Engineer: The target is the bacterial toxin HicA: MSQQFPSLTTQKLVRFFLRQGFYEDRQSGSHLTLKHSDGRCVTVPIHTGKDIGKGLLSKIIKGAGYSVEEFNQLR

The starting nanobody, numbered sequentially along its chain, is: QVQLVESGGGLVQAGGSLRLSCAVSGRTSSIRAMGWFRQAPGKEREFVATIGRLLGVTLYADSVKGRFTISRDTAKNMVFLQMNSLKIEDTALYYCAVPARSSYPSPSSEEGYDYWGQGTQVTVSS

This is the structural model for those sequences.
Amino acid sequence: MSQQFPSLTTQKLVRFFLRQGFYEDRQSGSHLTLKHSDGRCVTVPIHTGKDIGKGLLSKIIKGAGYSVEEFNQLR
Amino acid sequence: QVQLVESGGGLVQAGGSLRLSCAVSGRTSSIRAMGWFRQAPGKEREFVATIGRLLGVTLYADSVKGRFTISRDTAKNMVFLQMNSLKIEDTALYYCAVPARSSYPSPSSEEGYDYWGQGTQVTVSS
Repeated sequence: MSQQFPSLTTQKLVRFFLRQGFYEDRQSGSHLTLKHSDGRCVTVPIHTGKDIGKGLLSKIIKGAGYSVEEFNQLR
Repeated sequence: QVQLVESGGGLVQAGGSLRLSCAVSGRTSSIRAMGWFRQAPGKEREFVATIGRLLGVTLYADSVKGRFTISRDTAKNMVFLQMNSLKIEDTALYYCAVPARSSYPSPSSEEGYDYWGQGTQVTVSS
């Protein structure tokens, strides 16, 4: 099965991180920082209604320690 | 330093609706999320819904998705739970909860919440 990141709105990506135990920490301009108790920190662009580009989505998810397979299963 | 007071519970027939409210007072400036939990007799307390402070992104337990809606009024420091299409299984004591300033909560785990109200009873009859 081909594994690739789907196109997502910002809200869906933030919801994924919340389900993974991250919490909203700080908003700075058009970016939201989410943190996890294990020390991980992610920054998500927050543009209402816009999809996050697949390249950026991949970078964010992999930077948070998730494979494409894990992300698709957990989302 | 934070006080929570739930209201809006009561007796309702299956298929009916109720709206719960939670007033949050005290040192509220660092609250990162607000959540609803419930405990049925003889069961462990379980997650119902949570809403994030900054973006207002919501999470729901699978058992209530599509029937319950969490919302908030940040100006009044209130959080609400609109409960539609109620089932007998929804009978429980409903709690609102918020994390402490220094907590790093999982939004769907009660371990992430430090301040709790006394609860409001919801009873669904057939």

Every structure and binding outcome here is a computed prediction, not a measurement.

The first trial is R32K+Y104K, in the binder's CDR1 and CDR3. The starting design has no dependable pose, so the old contacts are unknown. Does the pair improve predicted binding?

Analyst: Yes, it goes up, and both changes are kept. Lys32 forms a salt bridge with target Asp25, while Lys104 grazes target Tyr23 and Ser37. The charge pairing may help settle a pose, but neither change can be credited alone.

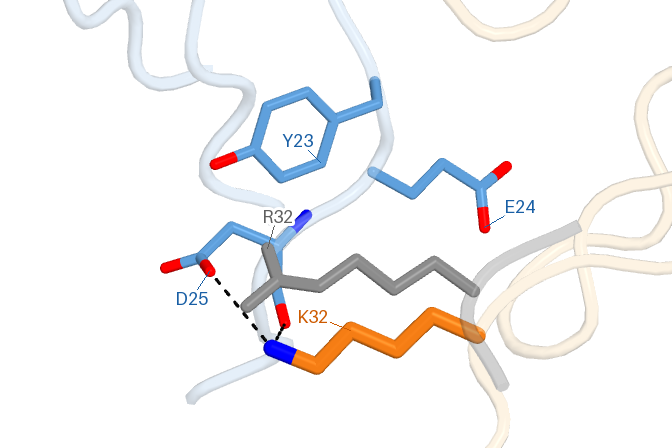
R32K beside target Tyr23, Glu24 and Asp25, with the old side chain gray, the new one orange and target residues blue. Only one of the repeated predictions is pictured each time, with dashes for its possible hydrogen bonds; only those that persist from model to model count as bonds in the text.

Engineer: Binder Gly52, in CDR2, only brushes target Glu24. Is predicted binding up, down or flat after G52T?

Analyst: Up, and this becomes the best design so far. Thr52 packs against target Leu18 and Glu24 and hydrogen-bonds to Glu24. Threonine probably suits this mixed surface by offering both a methyl group and a hydroxyl where glycine has no side chain.

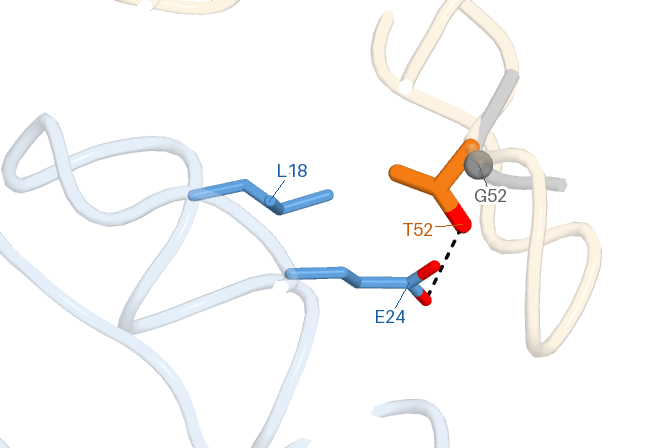
G52T with target Leu18 and Glu24.

Engineer: Binder Val57, also in CDR2, rests on the target helix at Val14, Arg15 and Leu18. What happens to binding with V57I?

Analyst: It likely stays put, so valine remains. Ile57 keeps those contacts and reaches target Gln11, but valine may already cover the useful hydrophobic surface.

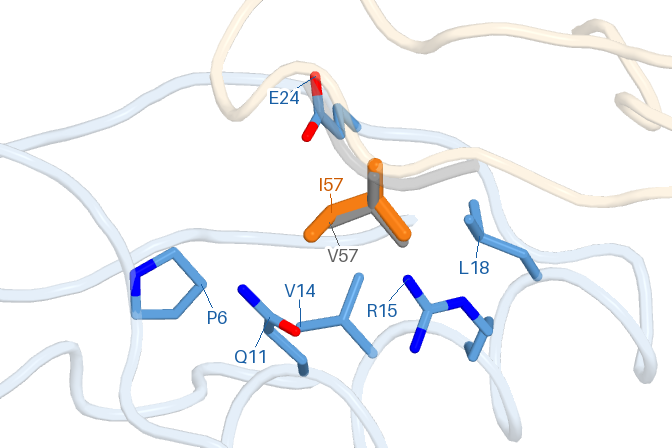
V57I with target Gln11, Val14, Arg15 and Leu18.

Engineer: Binder Leu54 packs against target Glu24, Arg26 and Leu32, and its backbone hydrogen-bonds to Glu24. Val57 lies on the helix. How does predicted affinity respond to L54M+V57G?

Analyst: It falls sharply, and the pair is dropped. No reliable pose remains. Methionine is more flexible than leucine, and glycine removes a hydrophobic side chain, so either could loosen CDR2's fit.

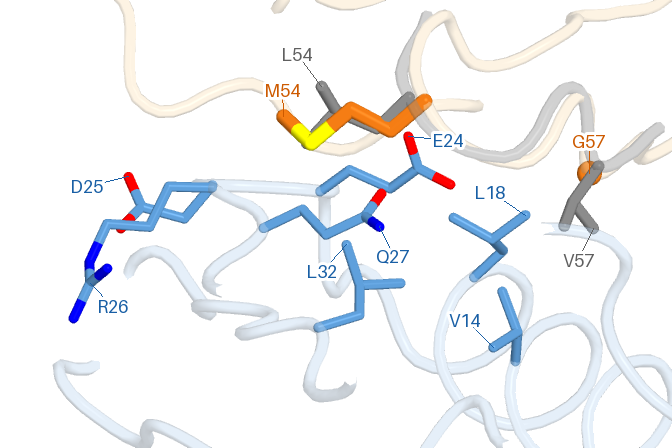
L54M+V57G with target Val14, Leu18, Glu24, Arg26 and Leu32.

Engineer: Binder Pro107, in CDR3, sits against target Leu18, Gly21 and Phe22. True or false: P107K would boost affinity.

Analyst: False; predicted affinity goes down, so proline stays. Lys107 finds no lasting contact. Binder Leu59 gains packing on target Arg15, but Lys32 loses its salt bridge, and both Lys32 and Lys104 leave target Tyr23. A flexible, charged residue seems a poor substitute for a rigid ring on this nonpolar patch.

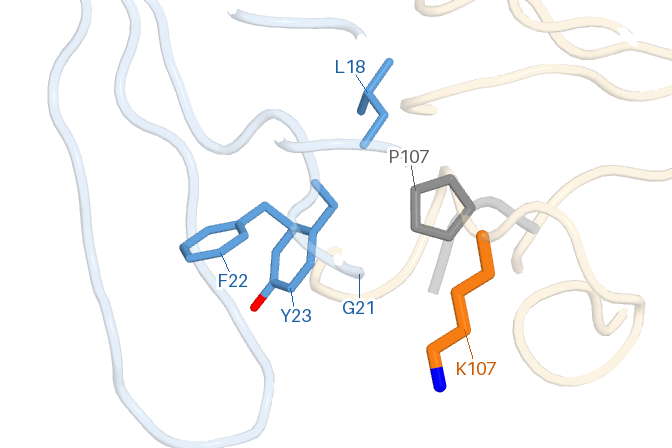
P107K with target Leu18, Gly21, Phe22 and Tyr23.

Engineer: Binder Pro105 packs against target Tyr23. Does P105L make the nanobody bind better?

Analyst: Yes, predicted binding rises, giving a new best design so far. Leu105 only skims target Tyr23 and Ser37, but binder Ser106 now hydrogen-bonds to the backbone of target Leu18 and packs on Gly21, and binder Leu59 meets target Arg15. Binder Lys32 loses its bonds to target Asp25, and Val57 leaves Arg15. Removing proline may let CDR3 reseat its other residues more favorably.

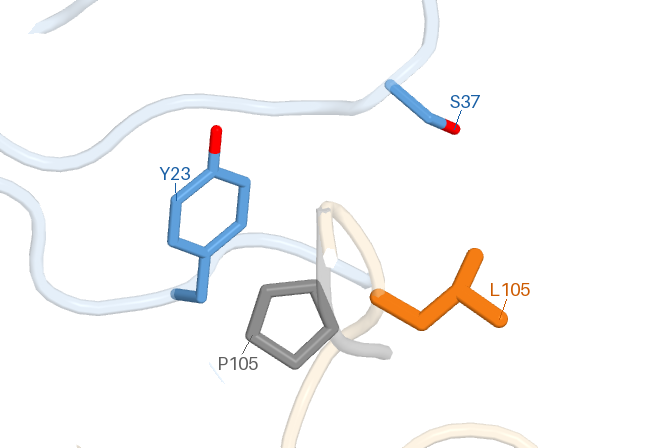
P105L with target Tyr23 and Ser37.

Engineer: Binder Thr58 hydrogen-bonds through its backbone to target Arg15. Binder Ser106 bonds to the backbones of target Leu18 and Phe22 and touches Gly21. Up, down or flat after T58E+S106P?

Analyst: Down in the prediction, so neither is kept. Glu58 retains the backbone bond. Pro106 still touches Gly21 but cannot donate hydrogen bonds, and binder Ser108 also loses its bond to target Leu18. Those losses may outweigh added packing by binder Leu55 and Val57, though this trial cannot separate the changes.

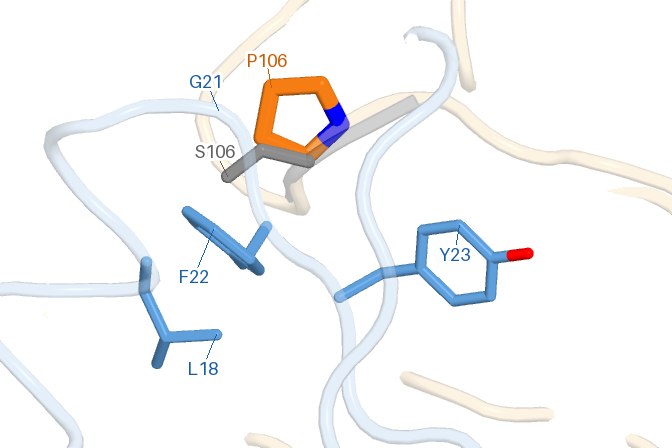
S106P with target Leu18, Gly21, Phe22 and Tyr23.

Engineer: Binder Ala100, in CDR3, has no stable contact with the target. What happens with A100L?

Analyst: Binding likely goes down, so alanine stays. Leu100 makes no stable contact either, yet binder Ser106 and Ser108 lose their bonds to target Phe22 and Leu18, respectively. The added bulk may shift the loop indirectly.

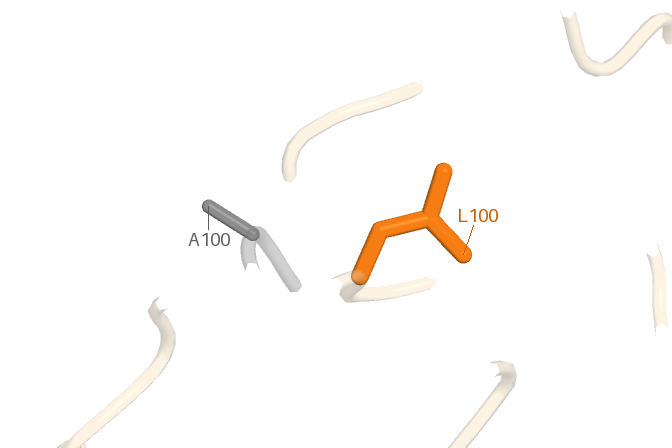
A100L, with no target residue near enough to be drawn.

Engineer: Binder Ser106 bonds to the backbones of target Leu18 and Phe22, and Ser108 to that of Leu18. Describe the change in predicted affinity with S106P+S108L.

Analyst: It falls, and both serines stay. Pro106 packs on target Gly21 and Leu108 on Arg19, but the serines' hydrogen bonds are gone. Packing apparently fails to replace them.

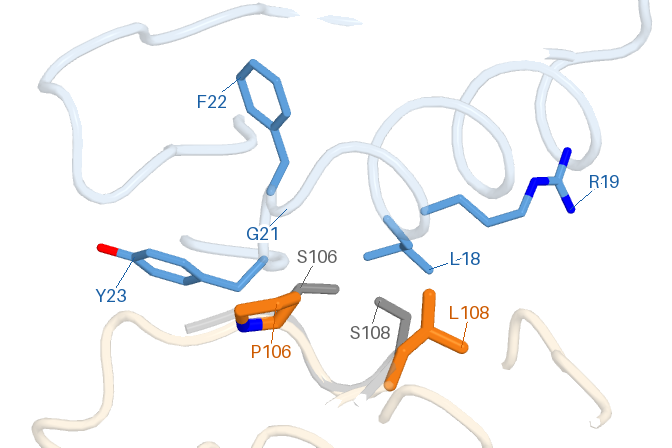
S106P+S108L with target Leu18, Arg19, Gly21 and Phe22.

Engineer: True or false: S108L alone, replacing the binder serine bonded to target Leu18, would boost affinity.

Analyst: False; predicted affinity stays level, and the change is not adopted. Leu108 packs against target Leu18 and Arg19, perhaps offsetting its lost hydrogen bond and the loss of binder Ser106's bond to Phe22 and Leu59's contact with Arg19. This points to S106P as the costly half of the previous pair.

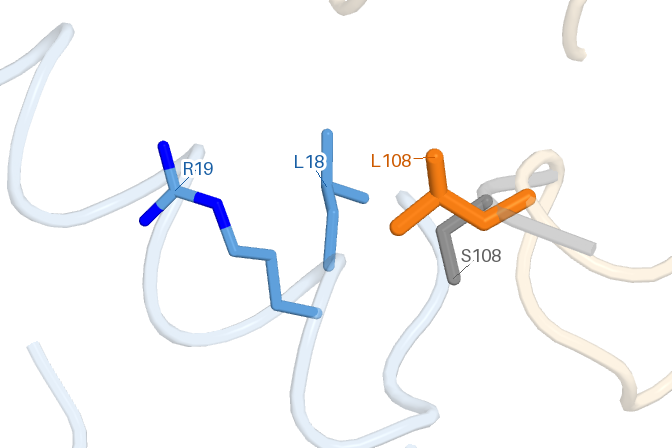
S108L with target Leu18 and Arg19.

Engineer: In the best design so far, binder Val57 packs on target Val14. Does V57P improve binding?

Analyst: No, predicted binding is far worse, with no dependable pose, so valine stays. Proline restricts the backbone and removes its amide hydrogen, which may distort CDR2. With isoleucine tolerated and the glycine-containing pair faring badly, this position seems to favor a branched hydrophobic side chain.

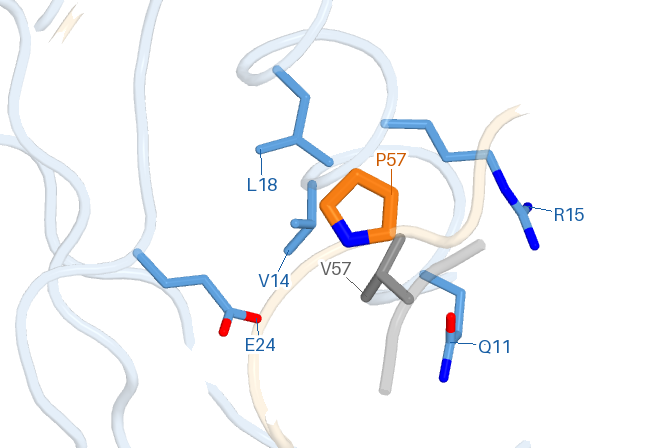
V57P laid onto the earlier design's pose, with target Val14, Arg15 and Leu18.

Engineer: Binder Ser108 bonds to target Leu18, while Gly112, further along CDR3, has no regular contact. Up, down or flat after S108L+G112A?

Analyst: Flat, as modelled, so the pair is left out. Leu108 packs on target Arg19 and Ala112 stays clear of the target. Again, packing seems to compensate for the lost hydrogen bond.

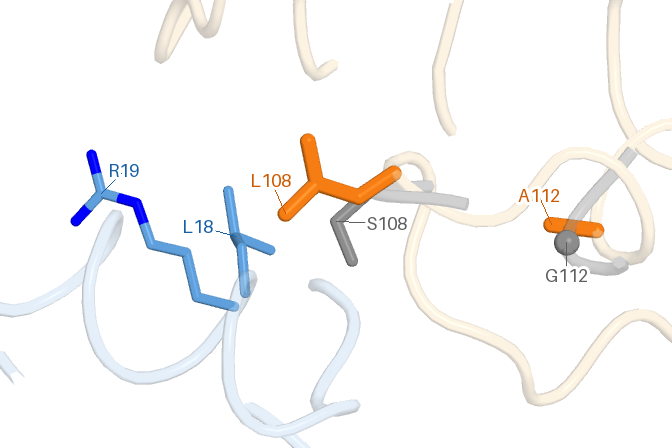
S108L+G112A with target Leu18 and Arg19.

Engineer: What happens with G112A by itself, at that noncontacting binder position?

Analyst: Binding likely holds, and glycine remains. Ala112 gains no steady contact, so its methyl probably has little to contribute. Binder Val57 regains target Arg15, but that happens in both level and weaker variants and explains little.

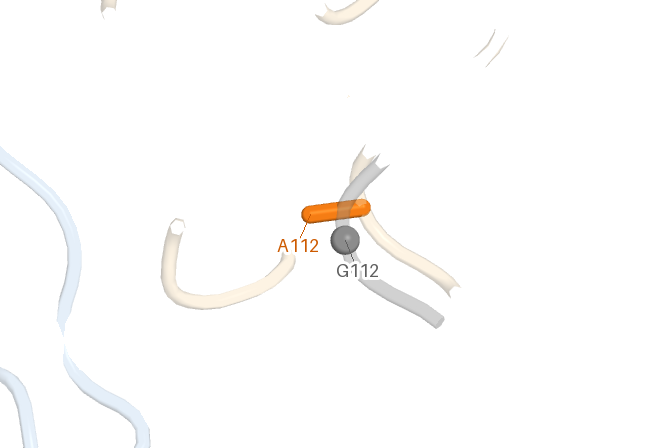
G112A, with no target residue within drawing range.

Engineer: Binder Thr58 makes its backbone bond to target Arg15. How does predicted affinity respond to T58E alone?

Analyst: It holds steady, so threonine stays. Glu58 keeps the bond but forms no salt bridge with the arginine, suggesting that the backbone does the work here. That also implicates S106P in the earlier T58E+S106P decline.

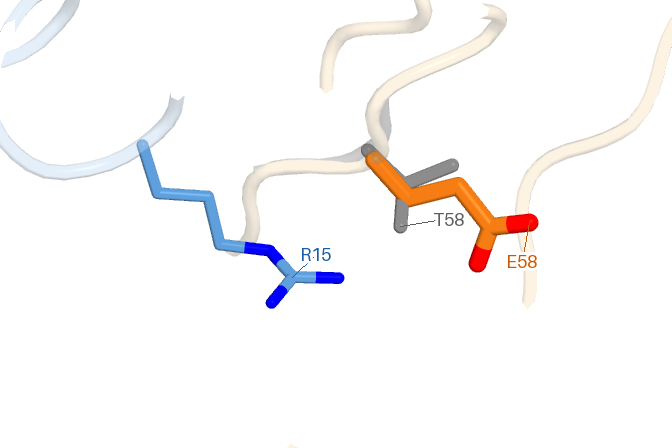
T58E with target Arg15.

Engineer: Binder Ser106 touches target Gly21 and bonds to the backbones of Leu18 and Phe22. True or false: S106T would boost affinity.

Analyst: False; predicted affinity drops steeply, and serine stays. Thr106 holds no steady contact, and binder Ser108 loses its bond to target Leu18, although binder Lys32 regains one to the backbone of target Asp25. A hydroxyl is evidently not enough. The site probably needs a small, unbranched hydrogen-bond donor, which neither threonine nor proline is.

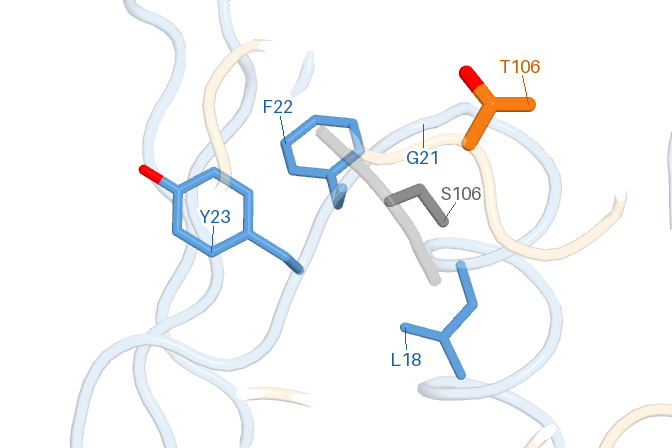
S106T with target Leu18, Gly21, Phe22 and Tyr23.

Engineer: Binder Gly56, in CDR2, lightly touches target Gln11 and Glu24, and Ser108 bonds to target Leu18. Does G56D+S108L improve binding?

Analyst: No, it is predicted to bind worse and is set aside. Asp56 only grazes Gln11, and Leu108 packs on target Arg19. Binder Leu55 loses its backbone bond to Glu24, and Ser106 its bond to target Phe22. Since S108L alone is neutral, G56D is the likely cause, perhaps through repulsion from Glu24 or the loss of glycine's flexibility.

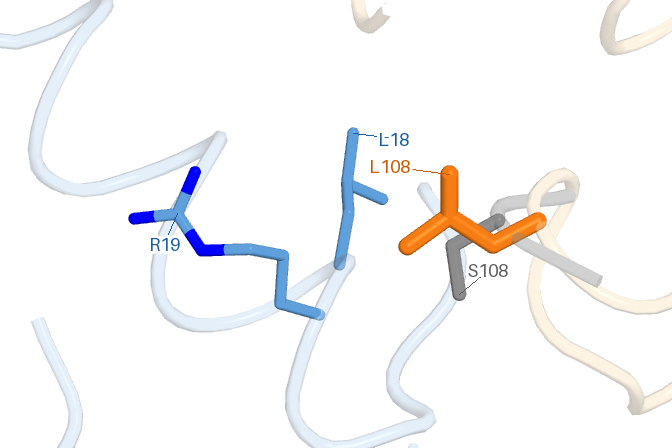
S108L with target Leu18 and Arg19.

Engineer: Binder Leu59, in CDR2, lies against target Arg15 and Arg19. Up, down or flat after L59S?

Analyst: Down, by prediction, so leucine stays. Ser59 touches Arg15 but no longer Arg19. Arginine has a nonpolar stem beneath its charged tip, and leucine probably covers these stems better than a short polar residue can.

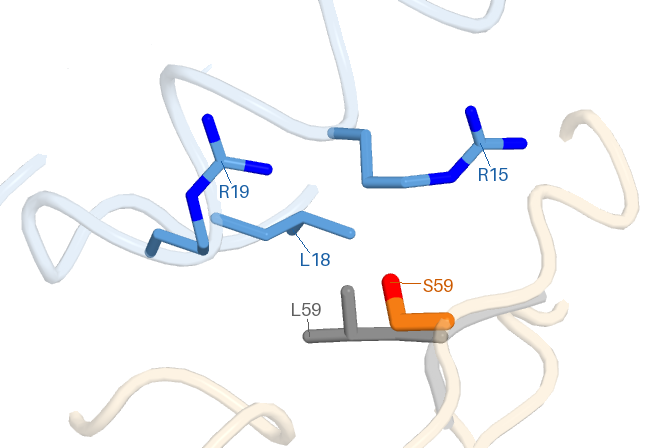
L59S with target Arg15, Leu18 and Arg19.

Engineer: Binder Thr52 packs on target Leu18 and Glu24 and hydrogen-bonds to Glu24. What happens with T52S?

Analyst: Binding likely goes down, and threonine stays. Ser52 keeps both interactions with Glu24, and binder Arg53 adds a backbone bond to it, but the Leu18 contact disappears. That suggests threonine's methyl matters, consistent with its advantage over glycine.

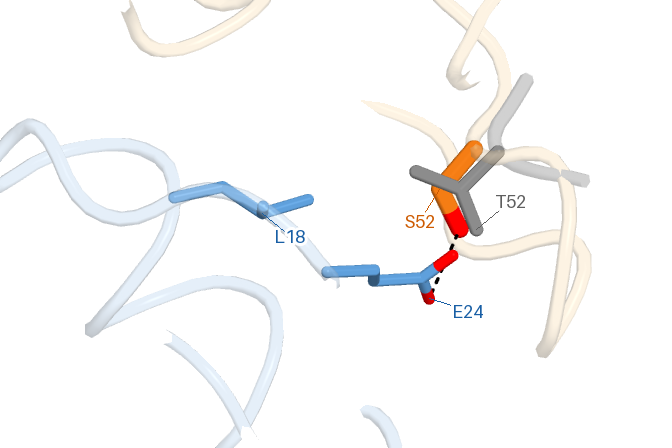
T52S with target Leu18 and Glu24.

Engineer: Which design comes out best overall?

Analyst: The one carrying R32K+G52T+Y104K+P105L. It is predicted to bind far better than the start, with moderate confidence in its interface.

Its sequence is: QVQLVESGGGLVQAGGSLRLSCAVSGRTSSIKAMGWFRQAPGKEREFVATITRLLGVTLYADSVKGRFTISRDTAKNMVFLQMNSLKIEDTALYYCAVPARSSKLSPSSEEGYDYWGQGTQVTVSS

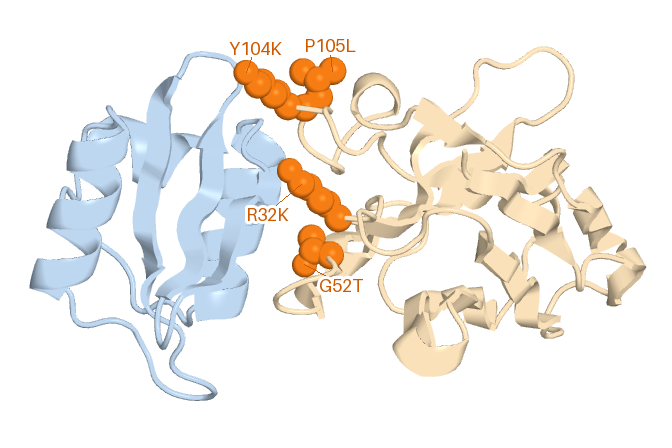
The final complex, with the target pale blue, the binder pale orange and side chains that differ from the start as orange spheres.

Engineer: What does this target want from a binder?

Analyst: The predictions favor CDR2 and CDR3 gripping the target's helix around Leu18 and the neighboring strand around Glu24. In the binder's CDR2, they favor threonine at 52, bridging those two residues. Binder Leu54 and Leu55 bond to Glu24 through their backbones and pack on target Leu32. Binder position 57 suits valine or isoleucine against target Val14, and 59 suits leucine across target Arg15 and Arg19.

In the binder's CDR3, they favor serine at 106 for bonding to the target backbone, proline at 107 against target Leu18 and Tyr23, and leucine over proline at 105. Binder Lys104 also rests on Tyr23, while Lys32's early salt bridge does not persist. Binder positions 58, 108 and 112 tolerate the substitutions tried.

The predictions disfavor proline at binder position 57, threonine or proline at 106, lysine at 107, leucine at 100, serine at 52 or 59, the L54M+V57G pair, and probably aspartate at 56.